# Mutating an antibody Fv against a DUF2442 domain-containing protein

Our target is a DUF2442 domain-containing protein from Cyanophyceae: MQYPKLVSVQVLEDYVLLVEFTNQDYRKYDMERLFDVAMFAPLRNVALFRSFRIEPRGHGLVWSEEIDVSEYELWTRGEVPRVEELARTQVGSL

Our starting Fv, numbered sequentially along each chain, is: VH: EVQLVESGGGLVQPGGSLRLSCAASGFDIELRSMTWVRQAPGKGLEWVSVISAEGNTYYADSVKGRFTISRHNSKNTLFLQMNSLRAEDTAVYYCARLGLIPNQNVWGQGTTVTVSS VL: DIQMTQSPSSLSASVGDRVTITCRASQSIDWYLNWYQQKPGKAPKLLIFATEYLATGAPSRFSGSGSGTDFTLTISSLQPEDFATYYCQQVYSKYARTFGQGTKLEIK

Predicted starting complex, target first:
Amino acid sequence: MQYPKLVSVQVLEDYVLLVEFTNQDYRKYDMERLFDVAMFAPLRNVALFRSFRIEPRGHGLVWSEEIDVSEYELWTRGEVPRVEELARTQVGSL
Amino acid sequence: EVQLVESGGGLVQPGGSLRLSCAASGFDIELRSMTWVRQAPGKGLEWVSVISAEGNTYYADSVKGRFTISRHNSKNTLFLQMNSLRAEDTAVYYCARLGLIPNQNVWGQGTTVTVSS
Amino acid sequence: DIQMTQSPSSLSASVGDRVTITCRASQSIDWYLNWYQQKPGKAPKLLIFATEYLATGAPSRFSGSGSGTDFTLTISSLQPEDFATYYCQQVYSKYARTFGQGTKLEIK
């Protein structure tokens, strides 16, 4: 595989995800950028948005059979978080 | 809780072999880079070997060709096969999950390897 | 591999002293620098991560600073339990995550 896989995901604020990858790097990804796409519009509901789960073997995030996002999108389109953002995080995938 | 427990250390003659084990609990070693670090008596910490989540392996020059890192994912266990042992390999061997932030950093208690005639 | 050089190799100090330990990397490691404390017979314990952030449970008298190649660990007022060996470690490399040679801190 060309891209690292998902290890843990947490919500930083609103619709912003902090994603940990198998290569120990992190990406910050604002899902709101996708909400104008019909497939993702239902995620404006915060309860639904927060119900994501990591797909088997870390290939992406899933909210429903019709709503998912790949490790490719999270890795390539995400931002490298600032060190302050990482320092504020809680213990993750324990 | 996240925990690493080493075993398999002991006394061995030069040229001999040992296999160290590290049982992991509270996380899936398949998804993480896992590391062996050793410390000779009275000396500092020395990185020995790493296996990445993808299965790529890397070794310190001092052990390359003699040691092999591996894992058994369904048993959640990391291994270090040590062959052609030398006196300078005498050390406490730690398995560790090492990274940038605290939740990526877990150390075992260490297991002692003594290479002596 | 990235070489990490600590200074001093050992030092003696009294309870209440301000202590500084330095670490230099052979190339820039940005802020990818951790500090460990190790007491005899124990595994190393993470003390400072990402140059300046206290690990959970680390006393506030410890602080870290630096960037690039030059890093410092400071103990503002030394306590009896701080007598230990301190190691810096670069985590810039995904593979050879090398350590400094250590600084042994002893009671005067």

Every structure and binding change here is predicted by a model, not measured.

1. With heavy M34I and light S93D, the Fv is predicted to bind better. Neither position holds a steady target contact before or after, although light W31 now rests against target L86. The effect may be indirect, and we cannot credit either mutation alone. Both go forward in the running best.

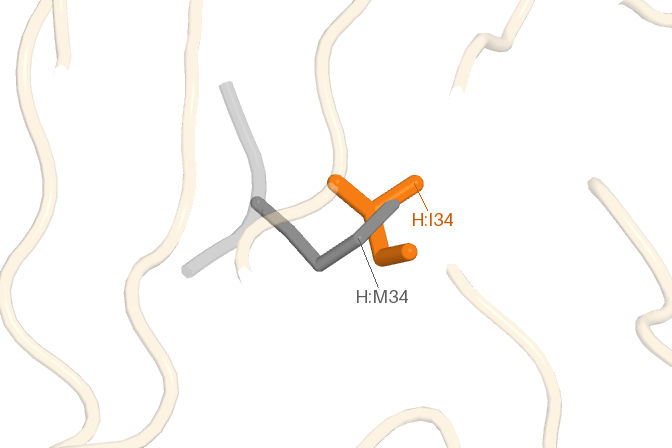
Heavy M34I, with no target residue near enough to draw; close-ups show old side chains in gray, new ones in orange and target residues in blue. Here and below, any dashes link polar atoms that lie close in one sampled model; some don't hold up in repeat predictions, and the text doesn't count them.

2. We try heavy R32K, A53N and I101L with light L54Y, and modelled binding drops sharply. Heavy K32 keeps the salt bridge to target E20, heavy N53 meets target T22, and heavy L101 lies against target Y26, L86 and Q90. Light 54 loses its backbone hydrogen bond to target Q90, and light W31 leaves target L86. Other contacts form, however, so the size of the drop is unexplained.

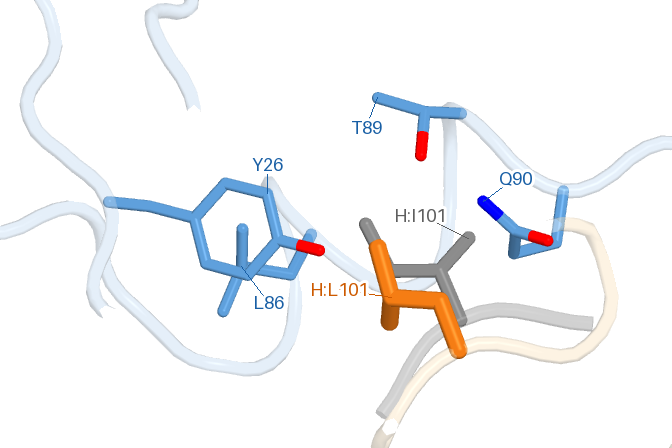
Heavy I101L with target Y26, L86, T89 and Q90.

3. With heavy R32I, S33K, I101L and N105K included, the binder is expected to fall far short of the running best. The model cannot place it reliably. Isoleucine cannot reproduce heavy R32's salt bridge to target E20, and lysine may be too long where heavy S33 hydrogen-bonds to target Q24.

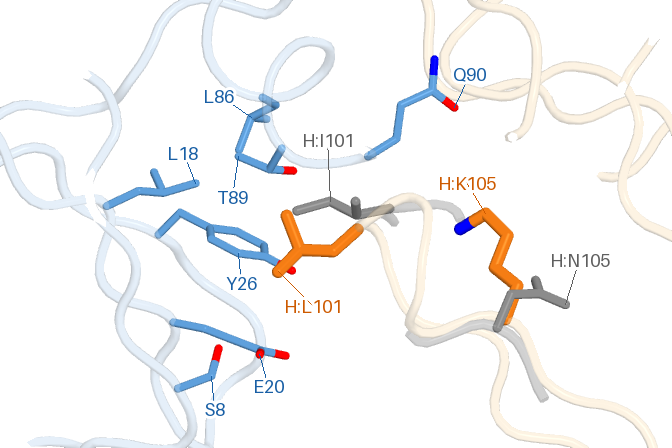
Heavy I101L and N105K, overlaid on the earlier pose, with target residues including E20, Y26, L86 and Q90.

4. Next come heavy I101K and light A50L, Y53D and Y95V, and the prediction is a much looser binder, with no dependable pose. In the running best, heavy I101 sits against target L86 and T89, and light Y53 against target A87. Putting charges on this largely nonpolar helix surface plausibly costs binding.

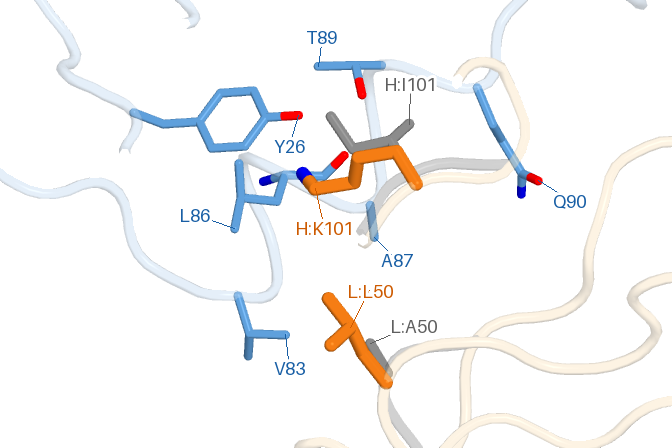
Heavy I101K and light A50L, overlaid on the earlier pose, with target Y26, V83, L86, A87, T89 and Q90.

5. For the binder carrying heavy I101L and P102S, predicted association is on par with the running best. In CDR-H3, the leucine keeps target L86 and trades T89 for Y26 and Q90. The serine stays against target Q90, and both it and heavy N103 gain backbone hydrogen bonds there. Extra contacts need not mean improvement, and neither mutation is kept.

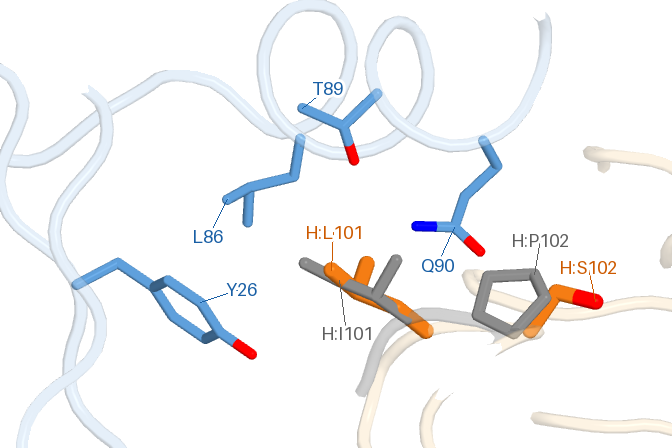
Heavy I101L and P102S with target Y26, L86, T89 and Q90.

6. For heavy L31N and Q104E with light F49G and Y53L, the computed interface is far worse, and its geometry uncertain. Light F49 and Y53 normally cover target A87, with F49 also reaching Q90, so removing both rings probably strips support from the helix. Heavy E104 might also repel target E20.

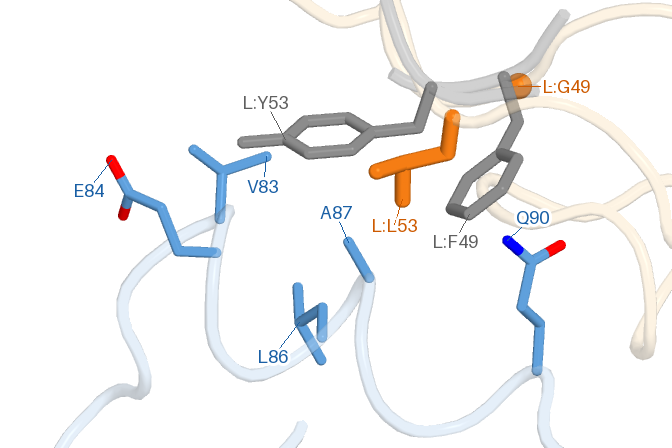
Light Y53L and F49G, overlaid on the earlier pose, with target V83, E84, L86, A87 and Q90.

7. We try light Y53N and L54H, and binding falls steeply, according to the model. No trustworthy arrangement emerges. These CDR-L2 positions supply packing against target A87 and a backbone hydrogen bond to target Q90. A small, polar asparagine seems a poor substitute for the ring, though the histidine may contribute too.

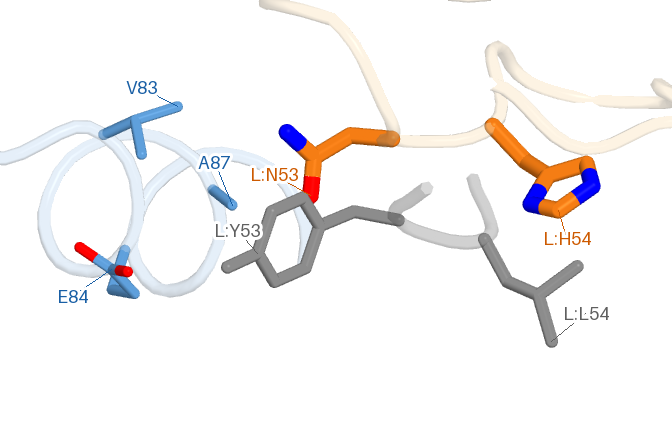
Light Y53N and L54H with target V83, E84 and A87.

8. As long as it carries heavy A53Q and E54D with light F49S and Y95T, the binder is predicted to trail the running best badly. Its placement is unresolved. Three of the replaced residues only graze the target around T22 to Q24, so losing light F49's ring against target A87 and Q90 is the natural suspect, though it is not isolated.

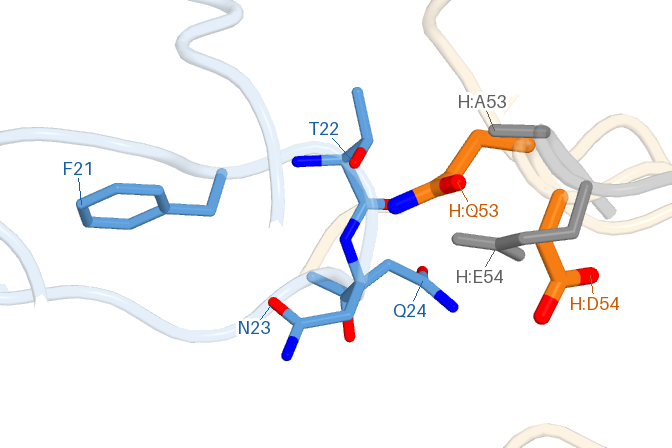
Heavy A53Q and E54D, overlaid on the earlier pose, with target F21, T22, N23 and Q24.

9. This step brings heavy R32K, I101L, P102I and N103L, and the expected result is much weaker binding. We have no reliable new contacts to read. Heavy P102 ordinarily leans on target Q90, while heavy N103 hydrogen-bonds to the backbone of target T89. Changing three consecutive residues, including a rigid proline, may reshape the loop.

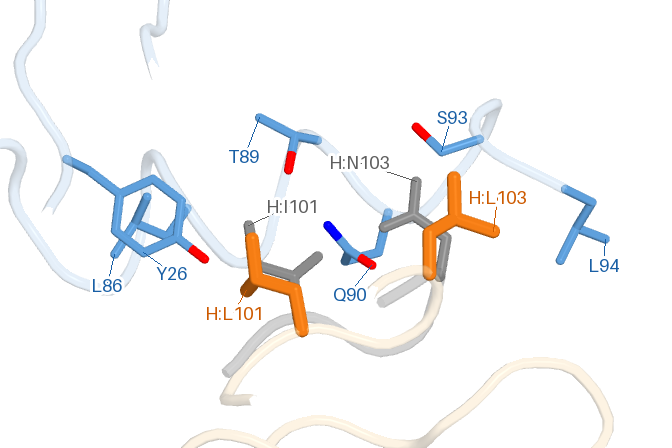
Heavy I101L and N103L with target Y26, L86, T89, Q90, S93 and L94.

10. With heavy R32P and light T56F, Y95E and R97T, modelled association is strongly disfavored, and the model settles on no clear pose. Both arginines have polar partners in the running best: heavy R32 pairs with target E20, and light R97 hydrogen-bonds to target Q24. Losing them could hurt, as could disturbing light T56's backbone bond to target Q90.

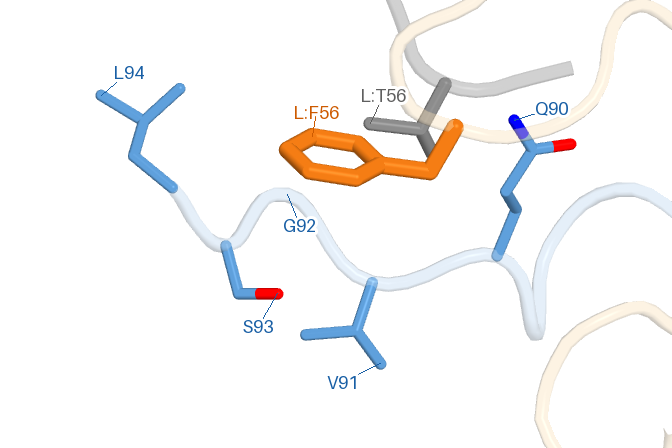
Light T56F with target Q90, V91, G92, S93 and L94.

11. The heavy R32N and S33Q variant is predicted to bind worse. The salt bridge to target E20 and the serine's hydrogen bond to target Q24 vanish, leaving glancing contacts with V7 and Q24. The pose shifts, and light K94 loses its hydrogen bonds to target N23 and Q24. New CDR-H3 contacts apparently do not compensate.

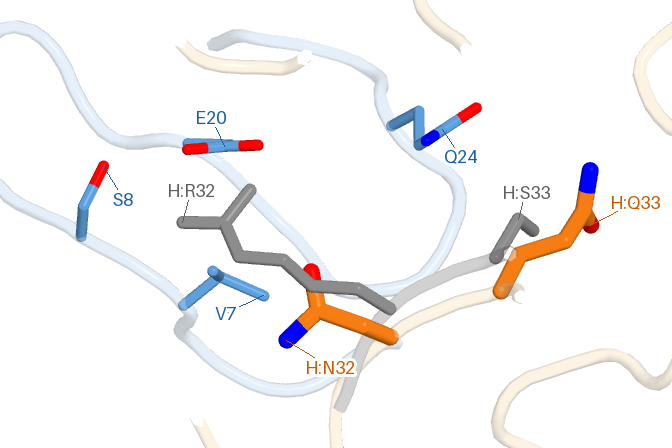
Heavy R32N and S33Q with target V7, S8, E20 and Q24.

12. We try heavy L31F, S33Q and N105S with light K94Y, and computed binding plunges, leaving the docking uncertain. Light K94 normally forms a salt bridge with target D25 and hydrogen bonds with N23 and Q24. Tyrosine lacks that positive charge, and glutamine may crowd the site at heavy 33.

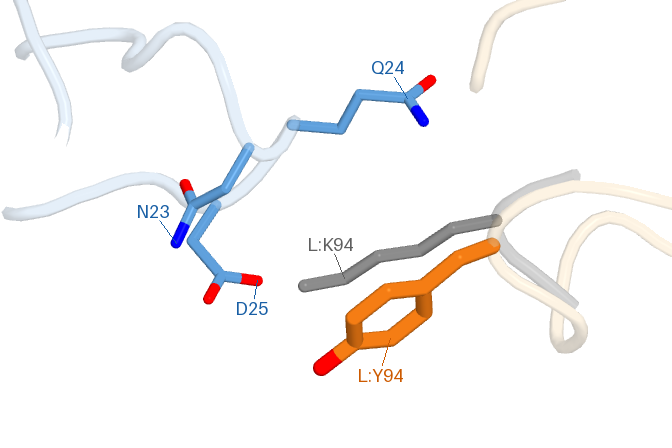
Light K94Y, overlaid on the earlier pose, with target N23, Q24 and D25.

13. With heavy S33D and light L54F included, the binder is expected to underperform the running best. The aspartate merely brushes target N23 and Q24, without serine's hydrogen bond, and light K94 loses its bonds to both. Light F54 gives up the backbone bond to target Q90, as tyrosine does in step 2. Either mutation could be responsible.

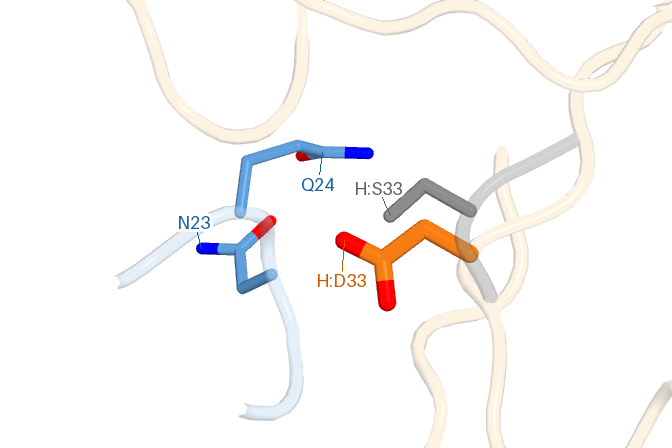
Heavy S33D with target N23 and Q24.

14. Now take heavy S33A, I101L and N103L with light R97K: the prediction is a tighter binder than the running best. Heavy L101 nestles against target Y26, L86 and Q90. Heavy L103 exchanges a bond to target T89's backbone for packing and a backbone hydrogen bond at Q90, and heavy Q104 settles against target Y26. Light K97 preserves the hydrogen bond to target Q24, while heavy A33 loses its own, suggesting that small size matters more there than the hydroxyl. Better CDR-H3 packing may explain the gain, but both leucines also appear in step 9, so context matters. All four mutations go forward.

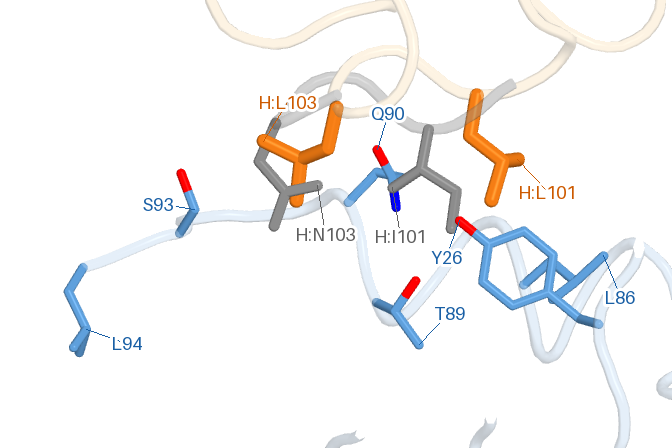
Heavy I101L and N103L with target Y26, L86, T89, Q90, S93 and L94.

15. For the binder carrying heavy E30K, L101Y and P102H with light K94R, predicted association is far less favorable than for the running best. Without a credible pose, we can only infer why. Two aromatic rings may not fit where leucine and proline meet target Y26, L86 and Q90, and arginine keeps the charge facing target D25 but changes its geometry.

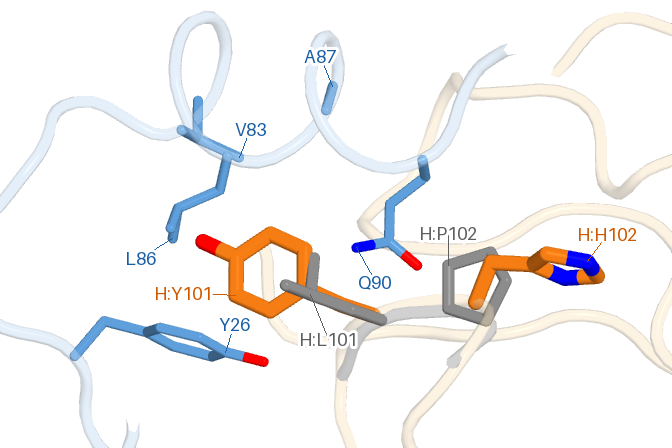
Heavy L101Y and P102H, overlaid on the earlier pose, with target Y26, V83, L86, A87 and Q90.

16. With heavy L31Q and light T51A, the modelled interface binds about as well as before. Leucine's packing against target T22 gives way to faint contacts with V7 and T22, while light 51 has no stable target contact either way. Both positions seem to tolerate these mutations, but neither is kept.

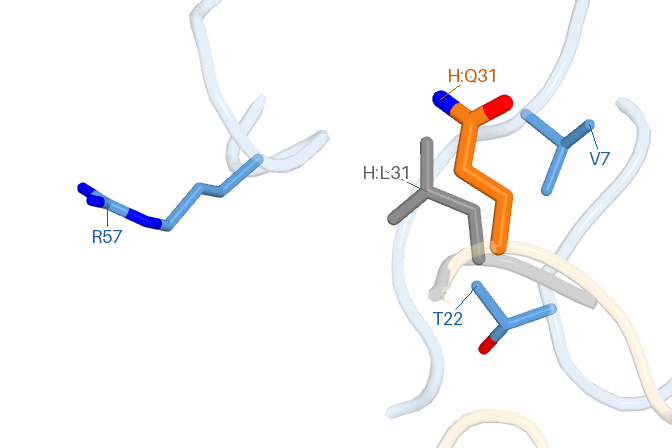
Heavy L31Q with target V7, T22 and R57.

The overall best comes from step 14, carrying heavy S33A, M34I, I101L and N103L with light S93D and R97K. It is predicted to bind far better than the start, with moderate confidence in its interface: VH: EVQLVESGGGLVQPGGSLRLSCAASGFDIELRAITWVRQAPGKGLEWVSVISAEGNTYYADSVKGRFTISRHNSKNTLFLQMNSLRAEDTAVYYCARLGLLPLQNVWGQGTTVTVSS VL: DIQMTQSPSSLSASVGDRVTITCRASQSIDWYLNWYQQKPGKAPKLLIFATEYLATGAPSRFSGSGSGTDFTLTISSLQPEDFATYYCQQVYDKYAKTFGQGTKLEIK

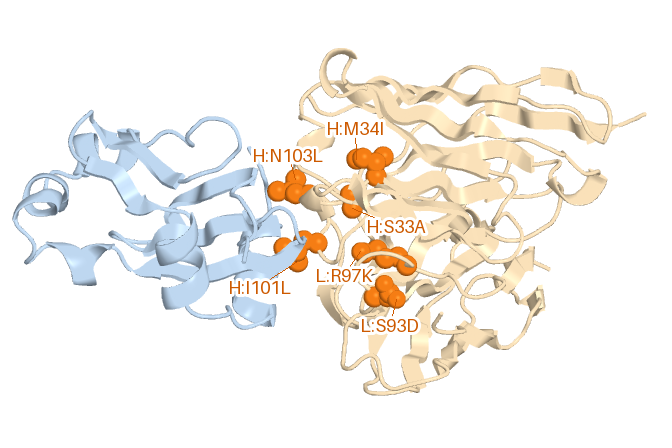
The final complex, with the target pale blue, the binder pale orange and side chains that differ from the start as orange spheres.

So what does this target want? Along its helix from V83 to Q90, and at nearby Y26, the predictions favor nonpolar packing: leucine, proline and leucine at heavy 101 to 103, and aromatic rings at light 31, 49 and 53. Along its stretch from E20 to D25, they favor complementary polar partners: heavy R32 and Q104 for target E20, light K94 for target D25, and lysine or arginine at light 97 for target Q24, with a small residue at heavy 33.

The predictions disfavor variants that put charges against the helix, remove the rings at light 49 or 53, give up the salt bridges, enlarge heavy 33, or place rings at light 54 or bulky side chains at heavy 102. Because every step combines mutations, each of these preferences remains an inference.